Mutations in a minibinder against a pyrroline-5-carboxylate reductase dimerisation domain-containing protein

The starting design, a 93-residue minibinder, sat with its first strand paired to a strand of the target, a eukaryotic pyrroline-5-carboxylate reductase dimerisation domain-containing protein. All structures and binding outcomes here were computed, not measured.

Target sequence: MSLGKTASEEDGEIISSMFGAIGKVWRADEKYLDAVTGLSGSGPAYIYLAIDAMADGGVAAGLPRELALGLASQTVLGAASMAVNTGKHPGQLKDDVASPGGTTIAGIHELEKGGFRGILINAIVAAAKRSRELSQ

Starting binder sequence: EIIIVQVNLPGGFFQAVFKEDDDESDDEGLIDAMLDFLKEILKKNGVDPDEEVLKEMKKLLRKIVKRLRNGDPDAEVDAKKLLKLLMEVIANN

Co-folded model of the target and the binder:
């Protein structure tokens, strides 16, 4: 039985032809598998938690629950769409929204006080580590 | 190498990771891996497809692979047929 080397390069083309119209496809070194799992395999759960927390924040600020959840969900969708569609660095997108002395920069400051970025980094690293443990 | 696929379809967000393995004859392995991903999408949409649907999906996958190996641009037509079949099966269940 002969292995076809061209099958590996063409596999990506096959997958891209099928799924590219409805999604996104990447090729990467196999050594990145656990990192990919930690980032985007588990990542939806981290985002569902963020949406739920934002909705709670909206309720605490006086919104009815149903409106808070709808606004939170749509806000996350819109922000993600901007990162994907514009190609701008997320830091620039953040600066574009944050006016001097405004409500956005005040909210960002609270997130920084809580270590928001570190918490997300650590969640992804922990999930990647767990993925590595499970494949051993 | 790995190939990471992310799709948004009715019924959810789906990710699959395909491994390339140069030690195997890979057409049937690739076809089976792709079919498994389609089955997962159907399962998450509450569909347990019958054997005739699975046979048709696998037939289309084989045709797509054969055409891509030969550089045949009609492979894209077959890929669209497969996705249309997938969407019909989801919608009719």
């Amino acid at each position: 039985m002969s292995l076809g080397k061209t099958a590996s390069e063409e596999d990506g083309e096959i997958i891209s032809s099928m799924f590219g119209a409805i999604g996104k496809v990447w090729r990467a070194d196999e050594k990145y598998l656990d990192a990919v799992t930690g980032l985007s395999g588990s990542g939806p759960a981290y985002i569902y938690l963020a949406i739920d927390a934002m909705a709670d924040g909206g309720v605490a600020a006086g919104l009815p629950r149903e409106l808070a959840l709808g606004l939170a969900s749509q806000t996350v969708l819109g922000a993600a769409s901007m990162a994907v569609n514009t190609g701008k660095h997320p830091g620039q997108l953040k600066d574009d929204v944050a006016s001097p002395g405004g409500t956005t920069i005040a909210g960002i400051h609270e997130l920084e006080k809580g270590g928001f970025r570190g918490i997300l980094i650590n969640a992804i690293v922990a999930a990647a580590k767990r993925s590595r443990e499970l494949s051993q | 190498e790995i190939i990471i696929v992310q799709v948004n379809l009715p019924g959810g967000f789906f990710q699959a990771v395909f491994k390339e393995d140069d030690d195997e004859s890979d057409d049937e392995g690739l076809i089976d891996a792709m079919l498994d991903f389609l089955k997962e999408i159907l399962k998450k949409n509450g569909v347990d497809p019958d054997e005739e649907v699975l046979k048709e999906m696998k037939k289309l996958l084989r045709k797509i692979v054969k055409r891509l190996r030969n550089g045949d641009p009609d492979a894209e037509v077959d890929a669209k047929k497969l996705l249309k079949l997938l969407m019909e099966v989801i919608a009719n269940n």

Binder I2, I4 and Q6 made backbone hydrogen bonds to target A28, W26 and K24, while the binder's helices covered a hydrophobic patch around target I14, I15, M18 and F19. Each design was compared with the reference, the best design up to that point.

The first design combined E1S and A79I. Binder E1 had formed a salt bridge with target R27, and A79, in the third helix, had no steady contact. By the model's reckoning, the variant was a stronger binder, and it became the reference. S1 only grazed the target, while I79 reached target M18. Added hydrophobic packing may explain the gain, though neither mutation was tested alone.

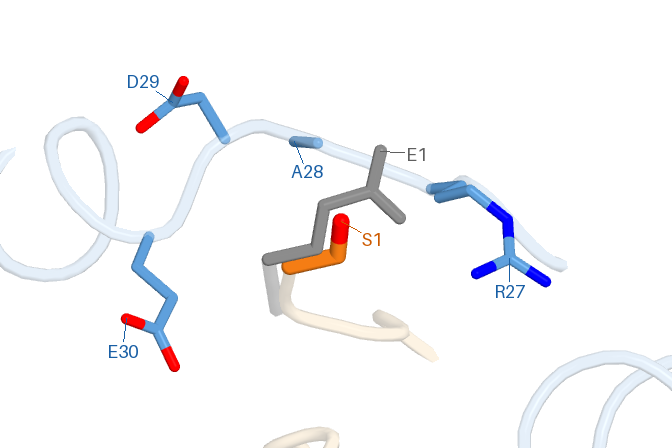
E1S near target R27, A28 and E30, with the old side chain gray, the new one orange and target residues blue. Dashes in these pictures mark polar contacts in a single prediction; the text follows the consensus of the predictions, so the two can differ.

E20L replaced a second-strand glutamate that touched target S8 and formed a salt bridge with R27. The predicted result was a gain in binding, and the mutation was carried forward. L20 lay against target S8 and D11, and binder L9, L38 and I79 picked up contacts. Removing a negative charge near the acidic D11 may have outweighed the lost salt bridge.

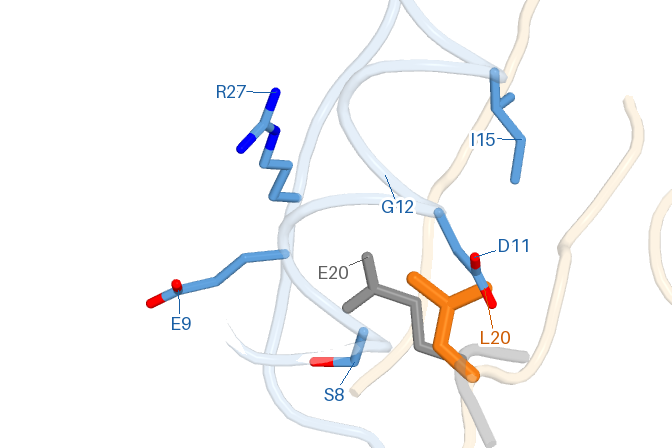
E20L with target S8, D11 and R27.

Q15E altered a second-strand glutamine that hydrogen-bonded to target S40. The mutation was predicted to spare affinity, and the reference stayed. E15 kept that bond and added one to the backbone of target G41, suggesting that either polar side chain could serve.

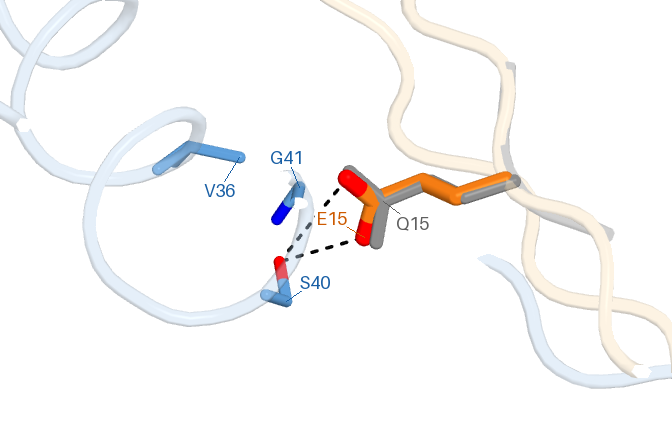
Q15E with target V36, S40 and G41.

E24Q removed the charge from a loop residue that only brushed target A7. It seemed inconsequential for predicted binding and was not kept. Q24 remained just as peripheral.

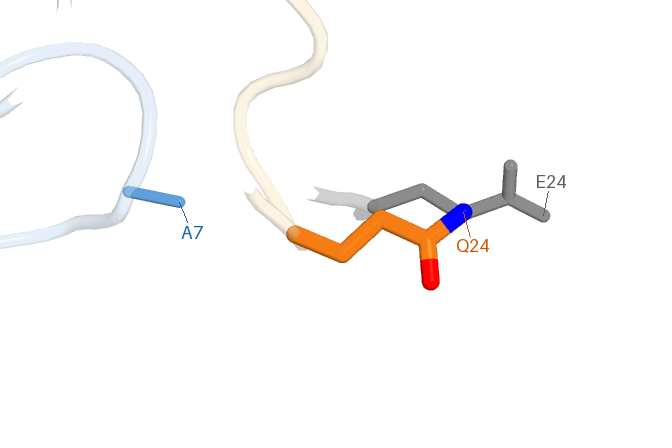
E24Q beside target A7.

V17Y and I79Y came together. Binder V17, in the second strand, had rested on target L33, and I79 on S17 and M18. The pair greatly decreased predicted affinity. Y17 reached target L33 and V36 and Y79 kept M18, but binder F18 and L38 lost target F19. One or both rings may have been too bulky for close packing.

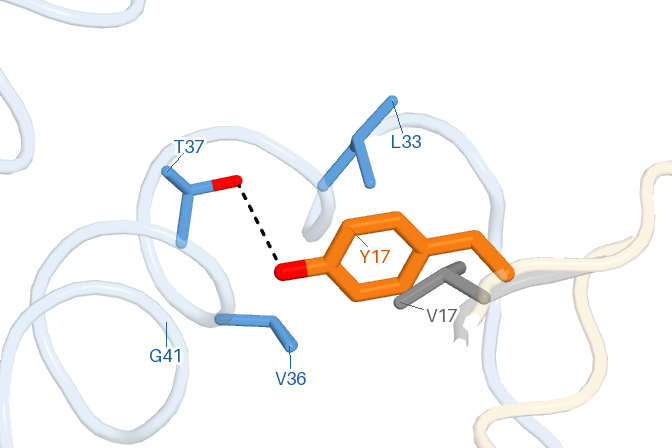
V17Y with target L33 and V36.

The next design carried F18L, in the second strand, and M34H, in the first helix. Binder F18 had touched target I15 and F19, and M34 had touched M18 and F19. The model rated it a far weaker binder and could not place it with confidence. Shrinking one side chain and making the other polar plausibly spoiled the hydrophobic contact, though their shares are unknown.

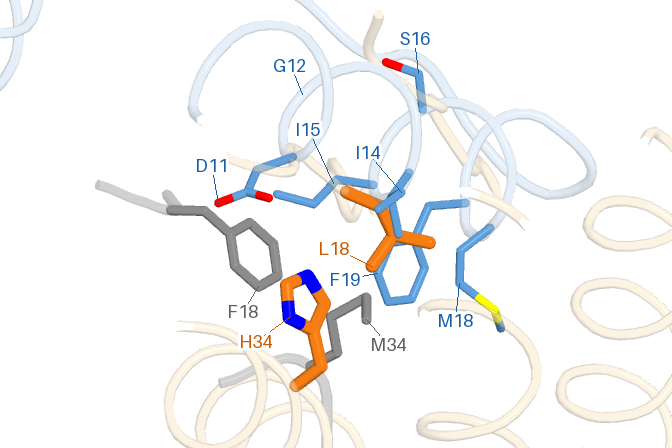
M34H and F18L laid onto the earlier design's pose, near target I15, M18 and F19.

L30F enlarged a first-helix leucine lying against target D11, I14 and I15. The result was a large predicted loss of binding. F30 kept those neighbors and added target A7, but binder V5, V7 and L9 lost contacts along target I22 to V25. The ring may have shifted the binder out of its fit.

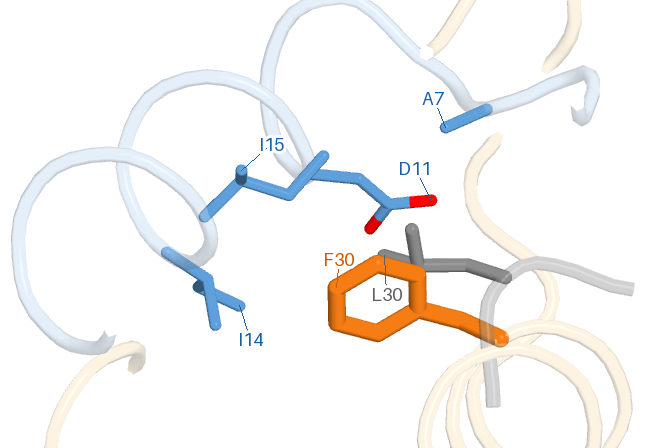
L30F with target A7, D11, I14 and I15.

V5A was paired with E24W. Binder V5, in the first strand, had contacted target F19 and V25, while E24 skimmed A7. The mutations left computed affinity about the same and were not kept. A5 retained only F19, and W24 reached target D11. Either both mattered little or their effects cancelled.

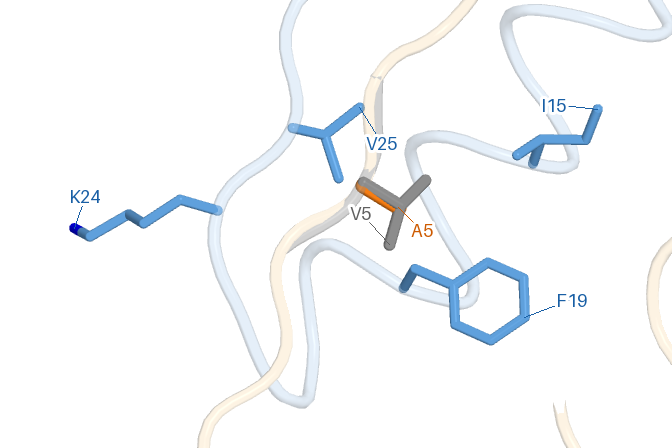
V5A with target F19 and V25.

L20P replaced the leucine lying on target S8 and D11. In the model it seemed unfavorable to binding. P20 touched target E30 instead. Proline lacks a backbone NH and suits strands poorly, so it may have distorted this stretch.

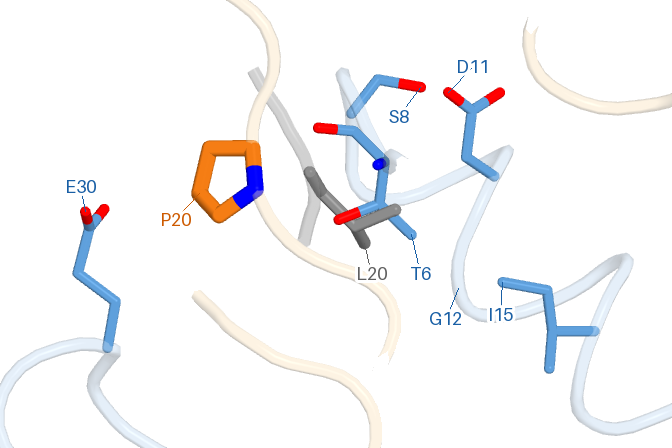
L20P with target S8, D11 and E30.

R69E reversed the charge of a second-helix arginine that formed salt bridges with target E10 and D11 and touched I14. The change did not appreciably alter predicted affinity, and the reference stayed. E69 kept only the I14 contact, while binder S1 gained hydrogen bonds to target E9. The salt bridges apparently contributed little, or their loss was offset.

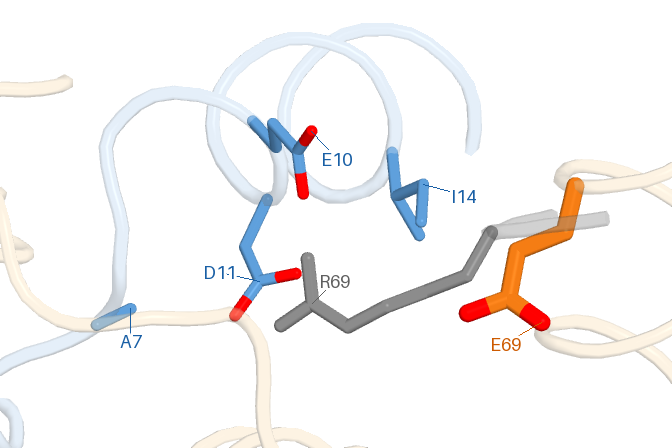
R69E with target E10, D11 and I14.

F14T changed a second-strand residue with no steady target contact. By the model's reckoning it bound more strongly, and it became the reference. T14 also stayed clear of the target, although binder S1 gained hydrogen bonds to target E9 and R27. Threonine favors strands and may have acted through the fold, but local contacts do not explain the gain.

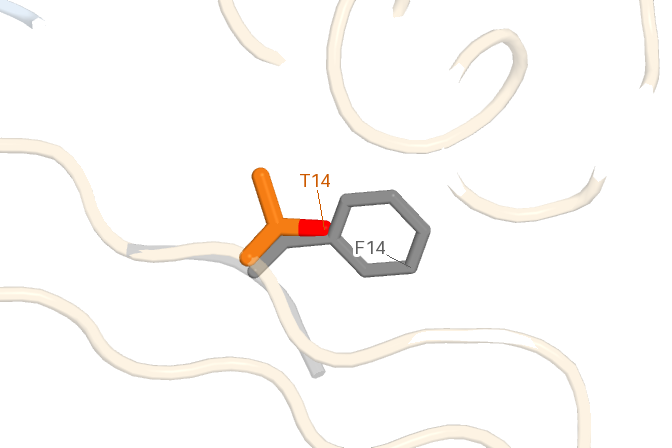
F14T, with no target residue close enough to be drawn.

E24Q returned alongside I64V. Binder E24 had grazed target S8, and I64, in the second helix, had touched M18. The predicted result was parity with the reference, which stayed. Q24 barely reached target A7, and V64 lost steady contact. Since E24Q alone had been neutral earlier, the contact from I64 looked dispensable.

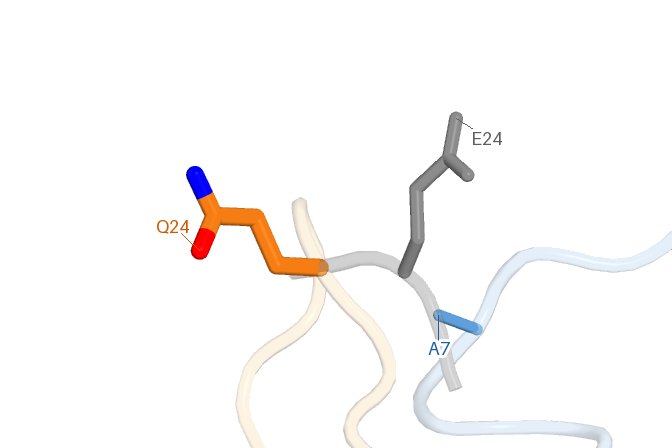
E24Q near target A7.

I2Y was combined with D32Q. Binder I2 had paired with the backbone of target A28 and packed against A28 and E30, while D32, in the first helix, had no steady contact. The mutations severely compromised predicted affinity. Y2 kept the backbone bond but packed against target E30 and L33, and Q32 stayed off the interface. Location makes I2Y the likelier cause, though it was not isolated.

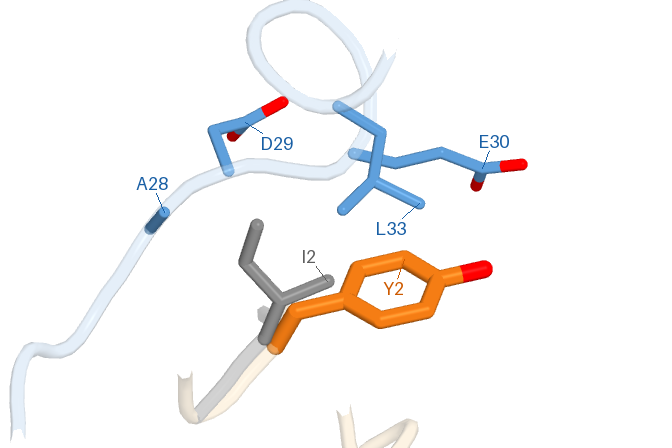
I2Y with target A28, E30 and L33.

L20E restored the original glutamate where leucine now touched target A7, S8, E9 and G12. In the model it proved unfavorable to binding. E20 regained the salt bridge with target R27, but binder S1 lost its hydrogen bonds to E9 and R27. This agreed with the earlier comparison, suggesting that a negative charge fits poorly beside target E9 and D11.

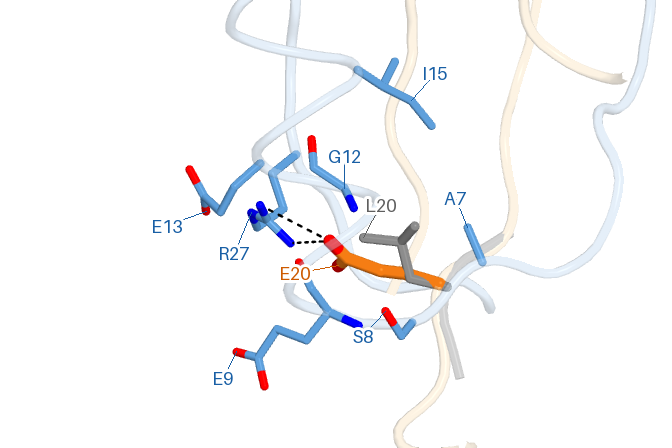
L20E with target S8, E9, G12 and R27.

I2Q, made alone, replaced the isoleucine lying on target A28 and E30. It sharply decreased predicted affinity. Q2 kept the backbone bond, but its packing moved from A28 to L33, and binder D21 lost its backbone bond to target E9. A branched hydrophobic side chain probably supports the strand pairing better than a flexible polar one.

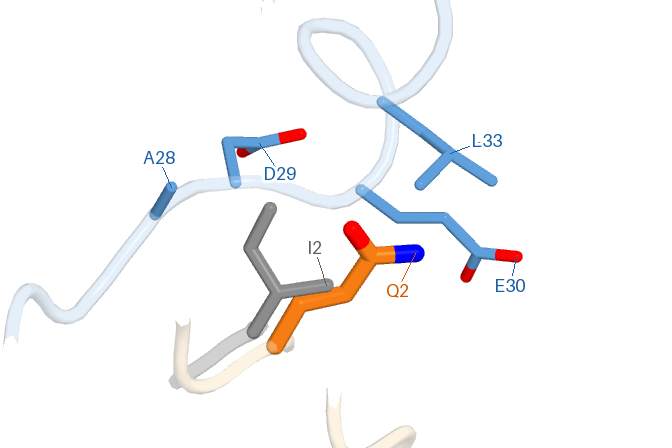
I2Q with target A28, E30 and L33.

I2G came with Q6V, also in the first strand. Binder I2 had packed on target A28 and E30, and Q6 had touched W26 and bonded to the K24 backbone. The model judged this a much weaker binder. V6 preserved the glutamine's contacts, while G2 kept only its backbone bond. Lost packing and added flexibility at position 2 would fit the other results there, although Q6V may have contributed.

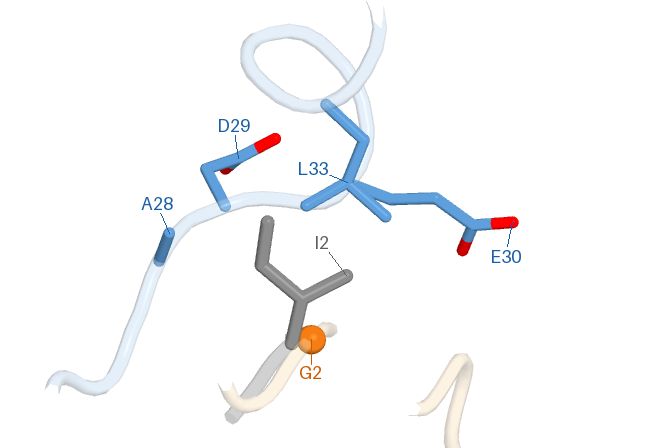
I2G with target A28, E30 and L33.

The best design overall carried E1S, F14T, E20L and A79I, and was predicted to bind far better than the start, with a confidently modelled interface.

Final binder sequence: SIIIVQVNLPGGFTQAVFKLDDDESDDEGLIDAMLDFLKEILKKNGVDPDEEVLKEMKKLLRKIVKRLRNGDPDAEVDIKKLLKLLMEVIANN

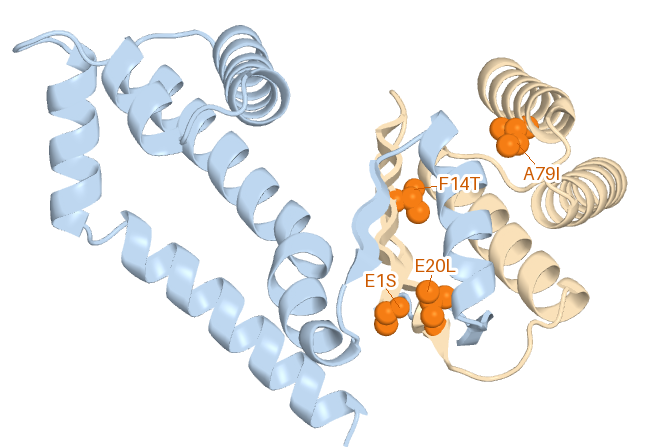
The final complex, with the target pale blue, the binder pale orange and side chains that differ from the start as orange spheres.

For this target, the predictions favor a strand paired with target K24, W26 and A28 through binder positions 6, 4 and 2. Isoleucine was preferred at position 2, where every design with a replacement fared far worse despite keeping the backbone bond. They also favor closely fitted hydrophobic side chains over target I14, I15, M18 and F19, supplied by binder F18, L30, M34 and I79. Leucine suited position 20, and threonine suited position 14, away from the interface.

The predictions argue against glutamate or proline at binder position 20, phenylalanine at 30, tyrosines at 17 and 79 together, and F18L combined with M34H. Positions 15, 24, 64 and 69 tolerated the changes tried, and the salt bridges from positions 1, 20 and 69 all appeared expendable.